# Tuning a minibinder against a putative scorpion venom protein

The target is a putative venom protein from scorpions: MKTFISIVVLISIAGTLAQKKTECQESREKALKSNARIKAIIPVCDTNGDYAGLQCHEGSKFCSCWRKDGTPITQPSGKIKACECHRQKDESSKKGLIGAFIPQCAEDGKFHKKQCWGSTGHCWCADPETGKNTTQRVRGKLSC

The starting binder has this sequence: MSYKELKEIVRRVFRENGKYSKEEELVKLIFKELGIKYTLSNFNLILFIKAIIKEVIEEEAKQ

Structure prediction before any mutation:
């Protein structure tokens, strides 16, 4: 009985004290230690240990947007500076719902100032940083 | 190796081989020049080199 309790406690303590590195953290550590002539990307992880949206090739202008699981969702671009729009677009597209709203993203990866929901014919103005509506949804003429 | 050094390798390979080659062929030639295996484990490097090839092509077209 004491041996079982000690083993369970050690396993539980080892489980909680064992390194809880995420795939992003492991990939980043491996990239930093690598002797490769070219390090394509040294992954950036967010505060939760998932892959950050914006991933850049050091020393270049090229960045791309990635899912939290590390899958690229844009090609490398010299113009992309933000990824929240691309992440929301990818999330909406993956659901596969016909007529669902899909955000429109600008060349820099921010939200396009004008957003339209094709299935409803409604458009609105949006904050480029957050994608949140700054006007009501309208059918018809709209200038942002 | 720096981005600038890599881009110059890409430019040289393009000038020597690439005016008539598809992008995938140029990527393979660049990997051969670098001594790196062209495999799926290098997917992010493949994407990066493709982006550099496109930039080089645009620059060469302006000359």
């Amino acid at each position: 009985m004491k041996t079982f309790i000690s083993i369970v406690v050690l396993i539980s303590i080892a489980g909680t004290l064992a390194q809880k590195k995420t795939e992003c953290q492991e990939s980043r550590e491996k990239a930093l230690k690598s002797n490769a002539r070219i390090k394509a990307i040294i992954p950036v992880c967010d505060t939760n240990g998932d892959y950050a949206g914006l991933q850049c090739h050091e020393g270049s202008k090229f960045c791309s947007c990635w899912r939290k699981d590390g899958t690229p969702i844009t090609q490398p671009s010299g113009k992309i500076k933000a990824c929240e729009c691309h992440r929301q677009k990818d999330e909406s597209s993956k659901k596969g719902l016909i007529g669902a709203f899909i955000p429109q993203c600008a060349e820099d990866g921010k939200f396009h100032k004008k957003q339209c929901w094709g299935s409803t014919g409604h458009c609105w103005c949006a904050d480029p940083e957050t994608g949140k509506n700054t006007t009501q949804r309208v059918r018809g003429k709209l200038s942002c | 190796m720096s981005y600038k050094e890599l881009k110059e390798i890409v430019r040289r390979v393009f000038r020597e081989n690439g005016k008539y080659s598809k992008e995938e062929e140029l990527v393979k030639l660049i990997f051969k020049e670098l001594g790196i295996k062209y495999t799926l484990s290098n997917f992010n490097l493949i994407l990066f080199i493709k982006a550099i090839i496109k930039e080089v092509i645009e620059e060469e077209a302006k000359q």

All structures and binding effects described here are computer predictions, not measurements.

## 1. What happens when Y3N/F48H replaces two aromatic residues?

Predicted affinity is much lower, and the starting design remains the incumbent. In that design, Y3 on the binder's first helix lies against the target's G59, S60 and F62, while F48 on the third helix meets the target's H57, S60 and F62. The mutant cannot be placed reliably on the target. Both new side chains are smaller and more polar, so they probably cover this patch of loops poorly, although the loss cannot be assigned to either alone.

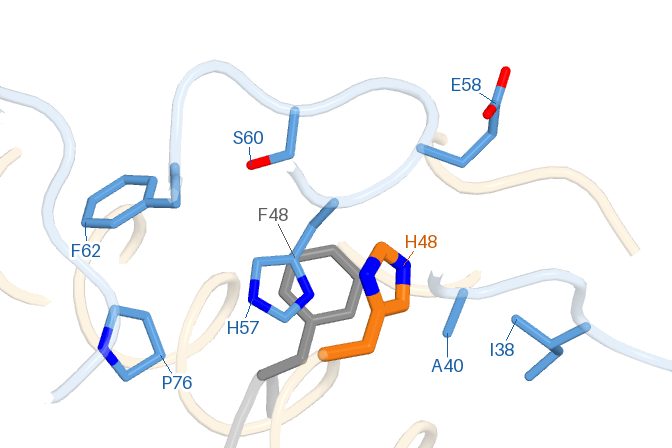
F48H near target residues H57, S60 and F62, with the old side chain in gray, the new one in orange and the target's residues in blue. These views use one predicted model apiece and draw its polar contacts as dashes; the text follows the consensus of the predictions, so the two can differ.

## 2. How does the binder respond to E23D/L45Q?

The pair is predicted to be tolerated, with about the same affinity, and the incumbent stays. Binder position 23, in the second helix, makes no consistent contact with the target as either acid. In the third helix, L45 touches the target's I38 and A40, whereas glutamine keeps only I38. The binder's I36 and I49 now reach that isoleucine as M1 lets go of it, which may compensate for losing the leucine.

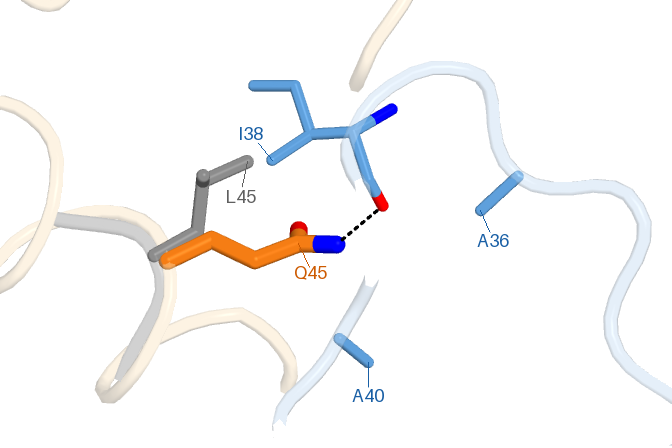
L45Q with target residues A36, I38 and A40.

## 3. What does F43I do in the third helix?

Predicted affinity is much higher, and this mutant becomes the incumbent. The binder's F43 only grazes the target's P72, but isoleucine settles against it. A compact, branched side chain may fit beside the proline ring more easily than a phenyl group does.

The rest of the interface shifts too. The binder's M1 gains a hydrogen bond between its backbone and that of the target's K39, N44 gains one to the backbone of the target's G70, and L45 reaches the target's I41. Some contacts go, including binder Y3 with target F62 and the hydrogen bond from binder L34 to target R37. The benefit may therefore come from how the whole binder sits.

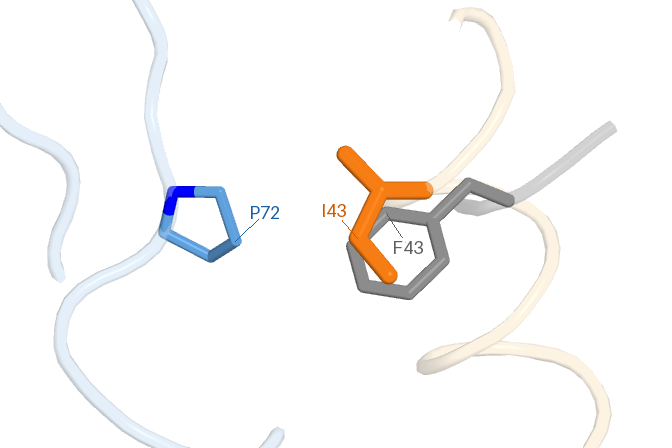
F43I with target residue P72.

## 4. What comes of enlarging a loop residue with I36F?

This substitution is predicted to be severely damaging and is dropped. The binder's I36, in the loop between the second and third helices, just brushes the target's I38, and phenylalanine makes fuller contact with it. The contacts thus do not explain the loss. The ring might strain the loop, but the safer lesson is that more contact need not mean higher predicted affinity.

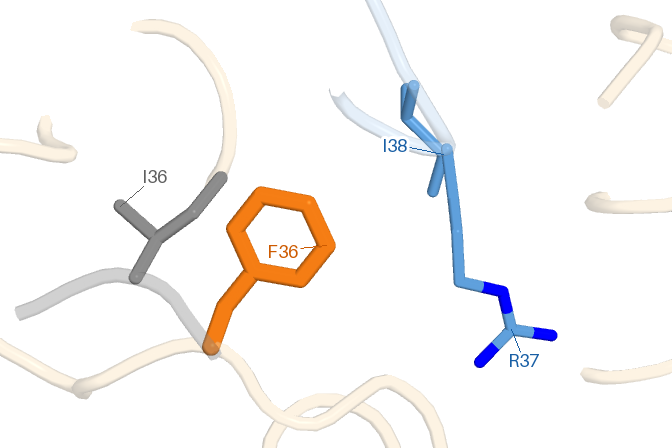
I36F with target residues R37 and I38.

## 5. How does L47K/F48Y fare in the third helix?

The mutant has far lower predicted affinity, so the incumbent stands. In the incumbent, L47 rests on the target's P72 and P76, and F48 nestles among the target's A40, I41, H57, S60 and F62. After the substitutions, no dependable binding arrangement emerges. Lysine brings a charge to a pair of nonpolar proline rings, and tyrosine adds a hydroxyl that may find neither room nor a partner. Either could be responsible.

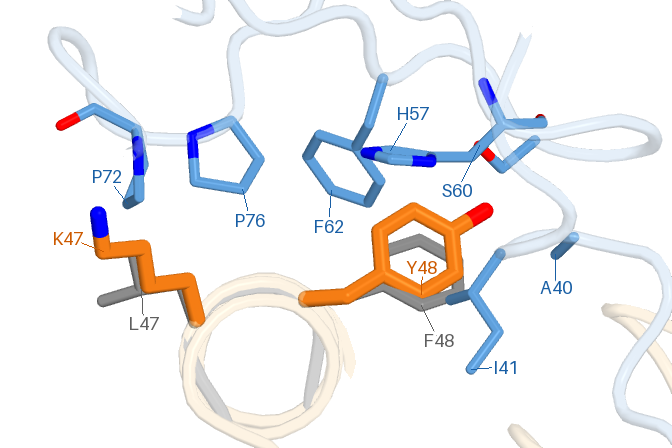
L47K/F48Y laid onto the earlier design's pose, with target residues including I41, H57, F62, P72 and P76.

## 6. What follows when L6P/F48P puts proline into two helices?

Predicted affinity falls steeply, and neither substitution is kept. The binder's L6, in the first helix, has only a glancing contact with the target's I38, while F48 lies at the heart of the interface. The mutant's position on the target is uncertain. Proline lacks the backbone NH that a helix uses for hydrogen bonding, so these substitutions plausibly disturb the fold as well as removing the ring that meets the target's H57 and F62.

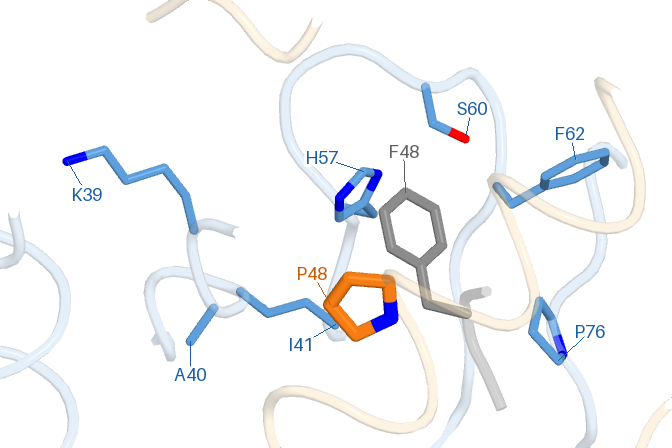
F48P with target residues including A40, I41, H57, S60 and F62.

## 7. Does trimming the second helix with V27A matter?

It is predicted to be strongly damaging, and valine stays. Neither residue at binder position 27 has a lasting contact with the target, yet the interface changes. Binder I43 leaves target P72, and the hydrogen bonds from binder M1 to target K39 and from binder N44 to target G70 disappear. Contacts of the starting design return, including binder Y3 with target F62. Much of the rearrangement that came with F43I is undone, suggesting that V27 helps hold the binder's helices in register.

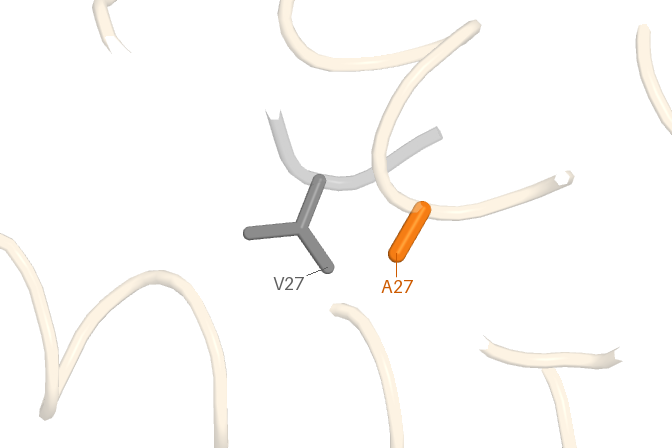
V27A, with no target residue near enough to be drawn.

## 8. What is the effect of N44V/F48T in the third helix?

Predicted affinity is far below that of the incumbent, which is retained. The binder's N44 lies against the target's W66 and P72 and hydrogen bonds to the backbone of G70, a bond that valine's side chain cannot make. Threonine is short and polar, and probably cannot fill the space that F48 occupies beside the target's H57 and F62. The mutant yields no trustworthy complex, and this pair alone cannot tell us which substitution matters more.

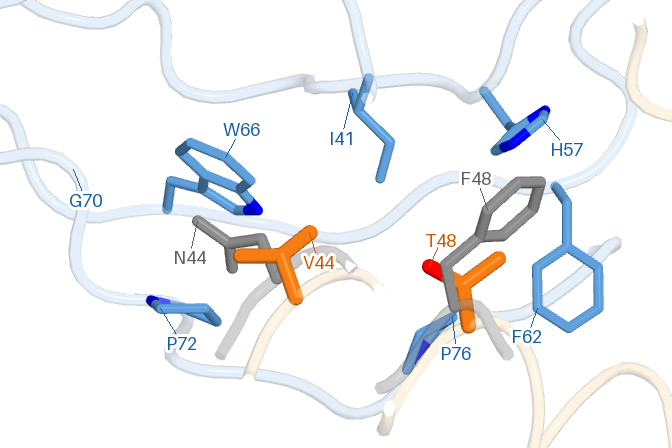
N44V/F48T with target residues including H57, F62, W66, G70 and P72.

## 9. What happens when Y20D adds a charge to a loop?

Predicted affinity is essentially unchanged, so the substitution is not adopted. Binder position 20 lies between the first and second helices, and neither tyrosine nor aspartate engages the target there. Even a large chemical change can pass unnoticed at such a site.

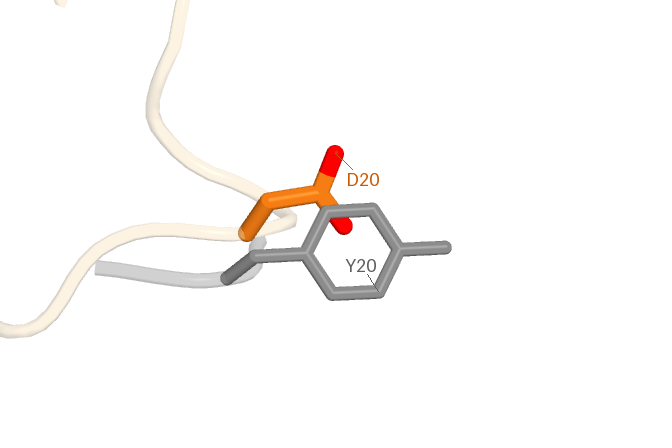
Y20D, with no target residue within drawing range.

## 10. What is the effect of N44V/F48L in the third helix?

The pair is predicted to be advantageous and joins F43I in a new incumbent. V44 gives up the contact with the target's P72 and the hydrogen bond to G70, but keeps W66 and adds I41, both natural partners for a nonpolar side chain. L48 touches less of the target than phenylalanine did, yet holds on to H57 and F62. Elsewhere, binder E55 forms a salt bridge with target K61, binder Y3 reaches target A40, and binder I43 loses target P72.

This mutant differs from the previous N44V mutant only at position 48, so leucine is predicted to be much better there than threonine, probably because it is longer and wholly nonpolar. The gain over the old incumbent still belongs to the pair, since neither substitution is tested alone.

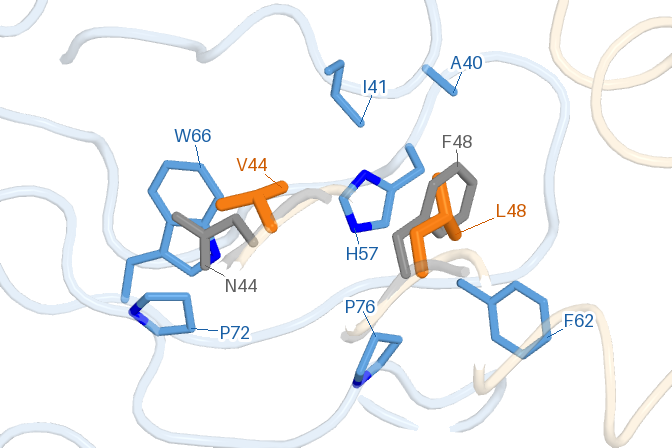
N44V/F48L with target residues including I41, H57, F62 and W66.

## 11. How do the loop substitutions M1Y/I36E fare?

Predicted affinity is lower, and both are discarded. The binder's M1 touches the target's I38 and forms backbone hydrogen bonds with R37 and K39. Tyrosine keeps these, adds a backbone bond to A36 and leans on R37. At binder position 36, glutamate trades a contact with the target's A36 for one with I38 and a salt bridge to R37. Binder I43 also regains target P72.

These richer contacts do not account for the decline. One possibility is that an exposed salt bridge repays too little for the loss of a hydrophobic isoleucine, but the tyrosine could equally be the cause.

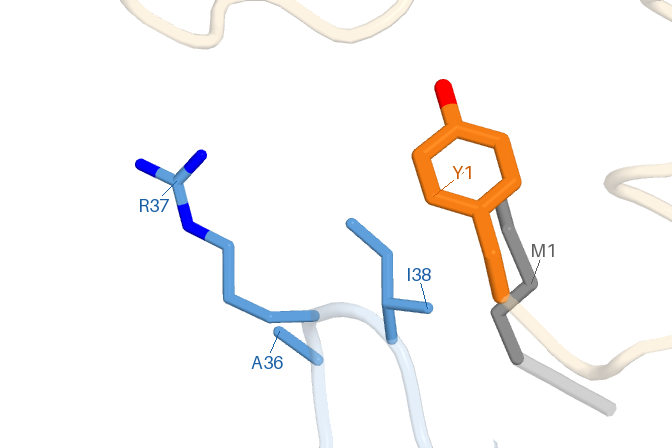
M1Y with target residues A36, R37 and I38.

## 12. Does reversing a charge with E16K make a difference?

The reversal is predicted to be tolerated without benefit, and the incumbent stays. Binder position 16, in the first helix, has no persistent target partner before or after, which probably explains why the sign of its charge matters so little.

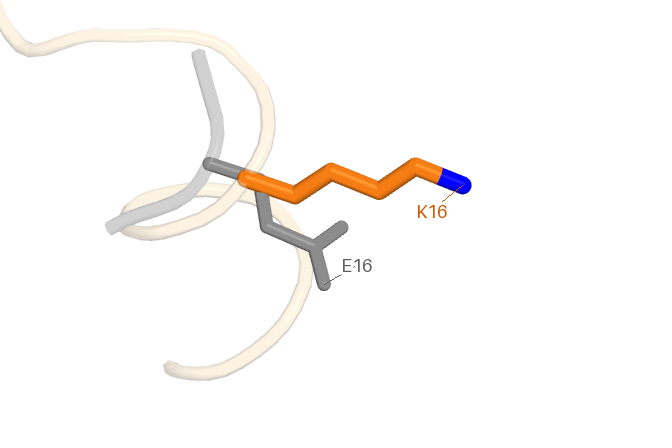
E16K, with no target residue close enough to appear.

## 13. What does the hydrophobic exchange L45F/L48I do?

It is predicted to be highly damaging and is not carried forward. In the incumbent, L45 fits against the target's I38 and I41, and L48 against H57 and F62. The mutant has no convincing placement on the target. Phenylalanine may be too bulky at position 45, or isoleucine, which branches closer to the backbone than leucine, may be the wrong shape at 48. Either way, staying hydrophobic appears not to be enough.

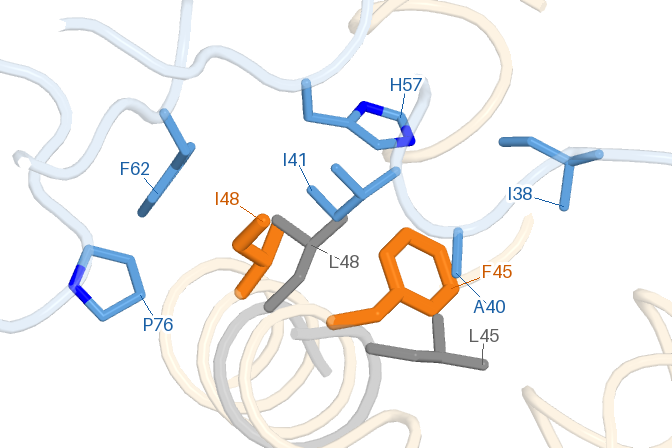
L45F/L48I with target residues including I38, I41, H57 and F62.

## 14. Does trimming the first helix with I9V matter?

Predicted affinity holds about level, and isoleucine is retained. Neither side chain at binder position 9 makes regular contact with the target. The helix seems able to spare a single methylene group here, in contrast to the larger trim at V27.

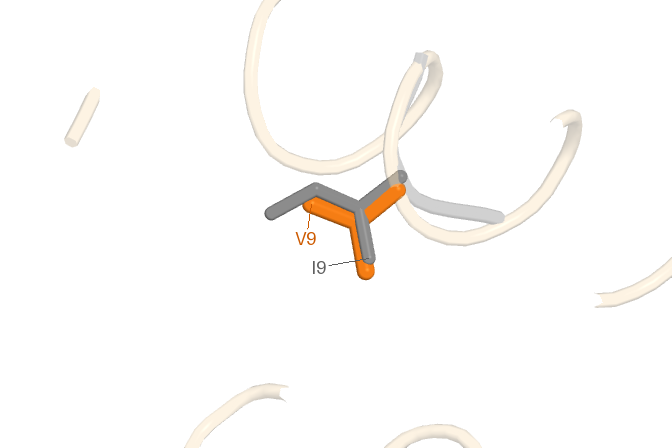
I9V, with no target residue near enough to show.

## 15. What does S2D do near the binder's N-terminus?

The substitution is predicted to be neutral and leaves the incumbent in place. The binder's S2 has no stable target contact, and aspartate only skims the target's K39. Opposite charges can attract, but so faint an encounter, probably in the presence of water, appears to add little.

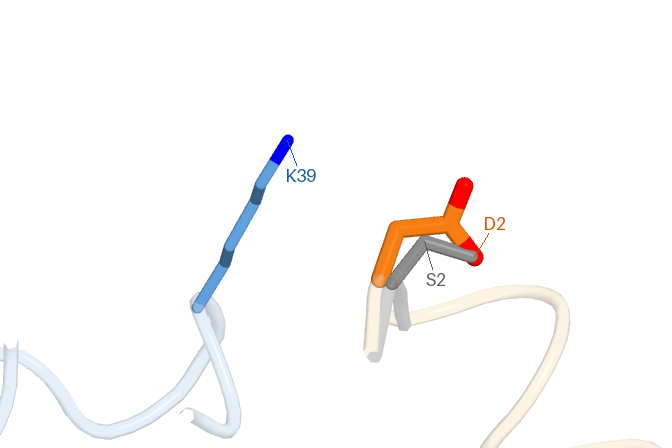
S2D with target residue K39.

## 16. How does the binder take the loop substitutions S21L/L40G?

There is no appreciable change in predicted affinity, and the pair is not adopted. Binder positions 21 and 40 do not engage the target before or after. Adding a hydrophobic side chain to one loop and removing one from another seems to matter little at these sites.

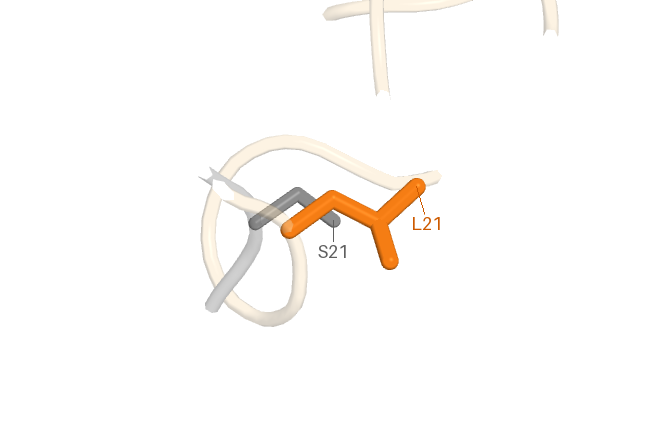
S21L, with no target residue close enough to draw.

## What the predictions favor for this target

The best design carries F43I/N44V/F48L, with a confidently modelled interface and much higher predicted affinity than the start: MSYKELKEIVRRVFRENGKYSKEEELVKLIFKELGIKYTLSNIVLILLIKAIIKEVIEEEAKQ

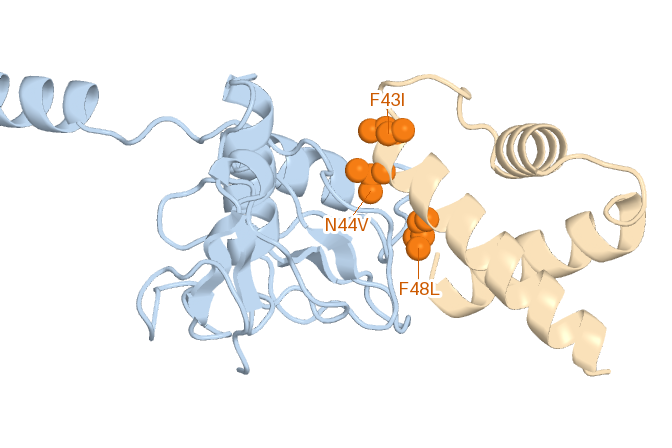
The final complex, with the target in pale blue, the binder in pale orange and the side chains that differ from the start as orange spheres.

The predictions favor a mostly nonpolar face on the binder's third helix, laid across the target's loops. V44 meets the target's I41 and W66, L45 meets I38 and I41, L47 covers P72 and P76, and the small A51 sits against F62 and P76. Position 48, facing the target's H57 and F62, works with leucine or phenylalanine. Every mutant with histidine, tyrosine, proline, threonine or isoleucine there is predicted to bind far worse, though each also carries a second substitution. Isoleucine at position 43 gives the clearest single gain, even though its contact with the target's P72 does not persist in the final design.

Around this face, the models pair the acidic E55 with the target's K61, the backbone of M1 with the target's R37 and K39, and the ring of Y3 with the target's A40, G59 and S60. They favor keeping V27, which probably supports the fold, and isoleucine at binder position 36. They argue against extra bulk at that position, and suggest caution with prolines in the helices or charge on the nonpolar face. Binder positions 2, 9, 16, 20, 21, 23 and 40 accept the substitutions tried but offer no predicted gain.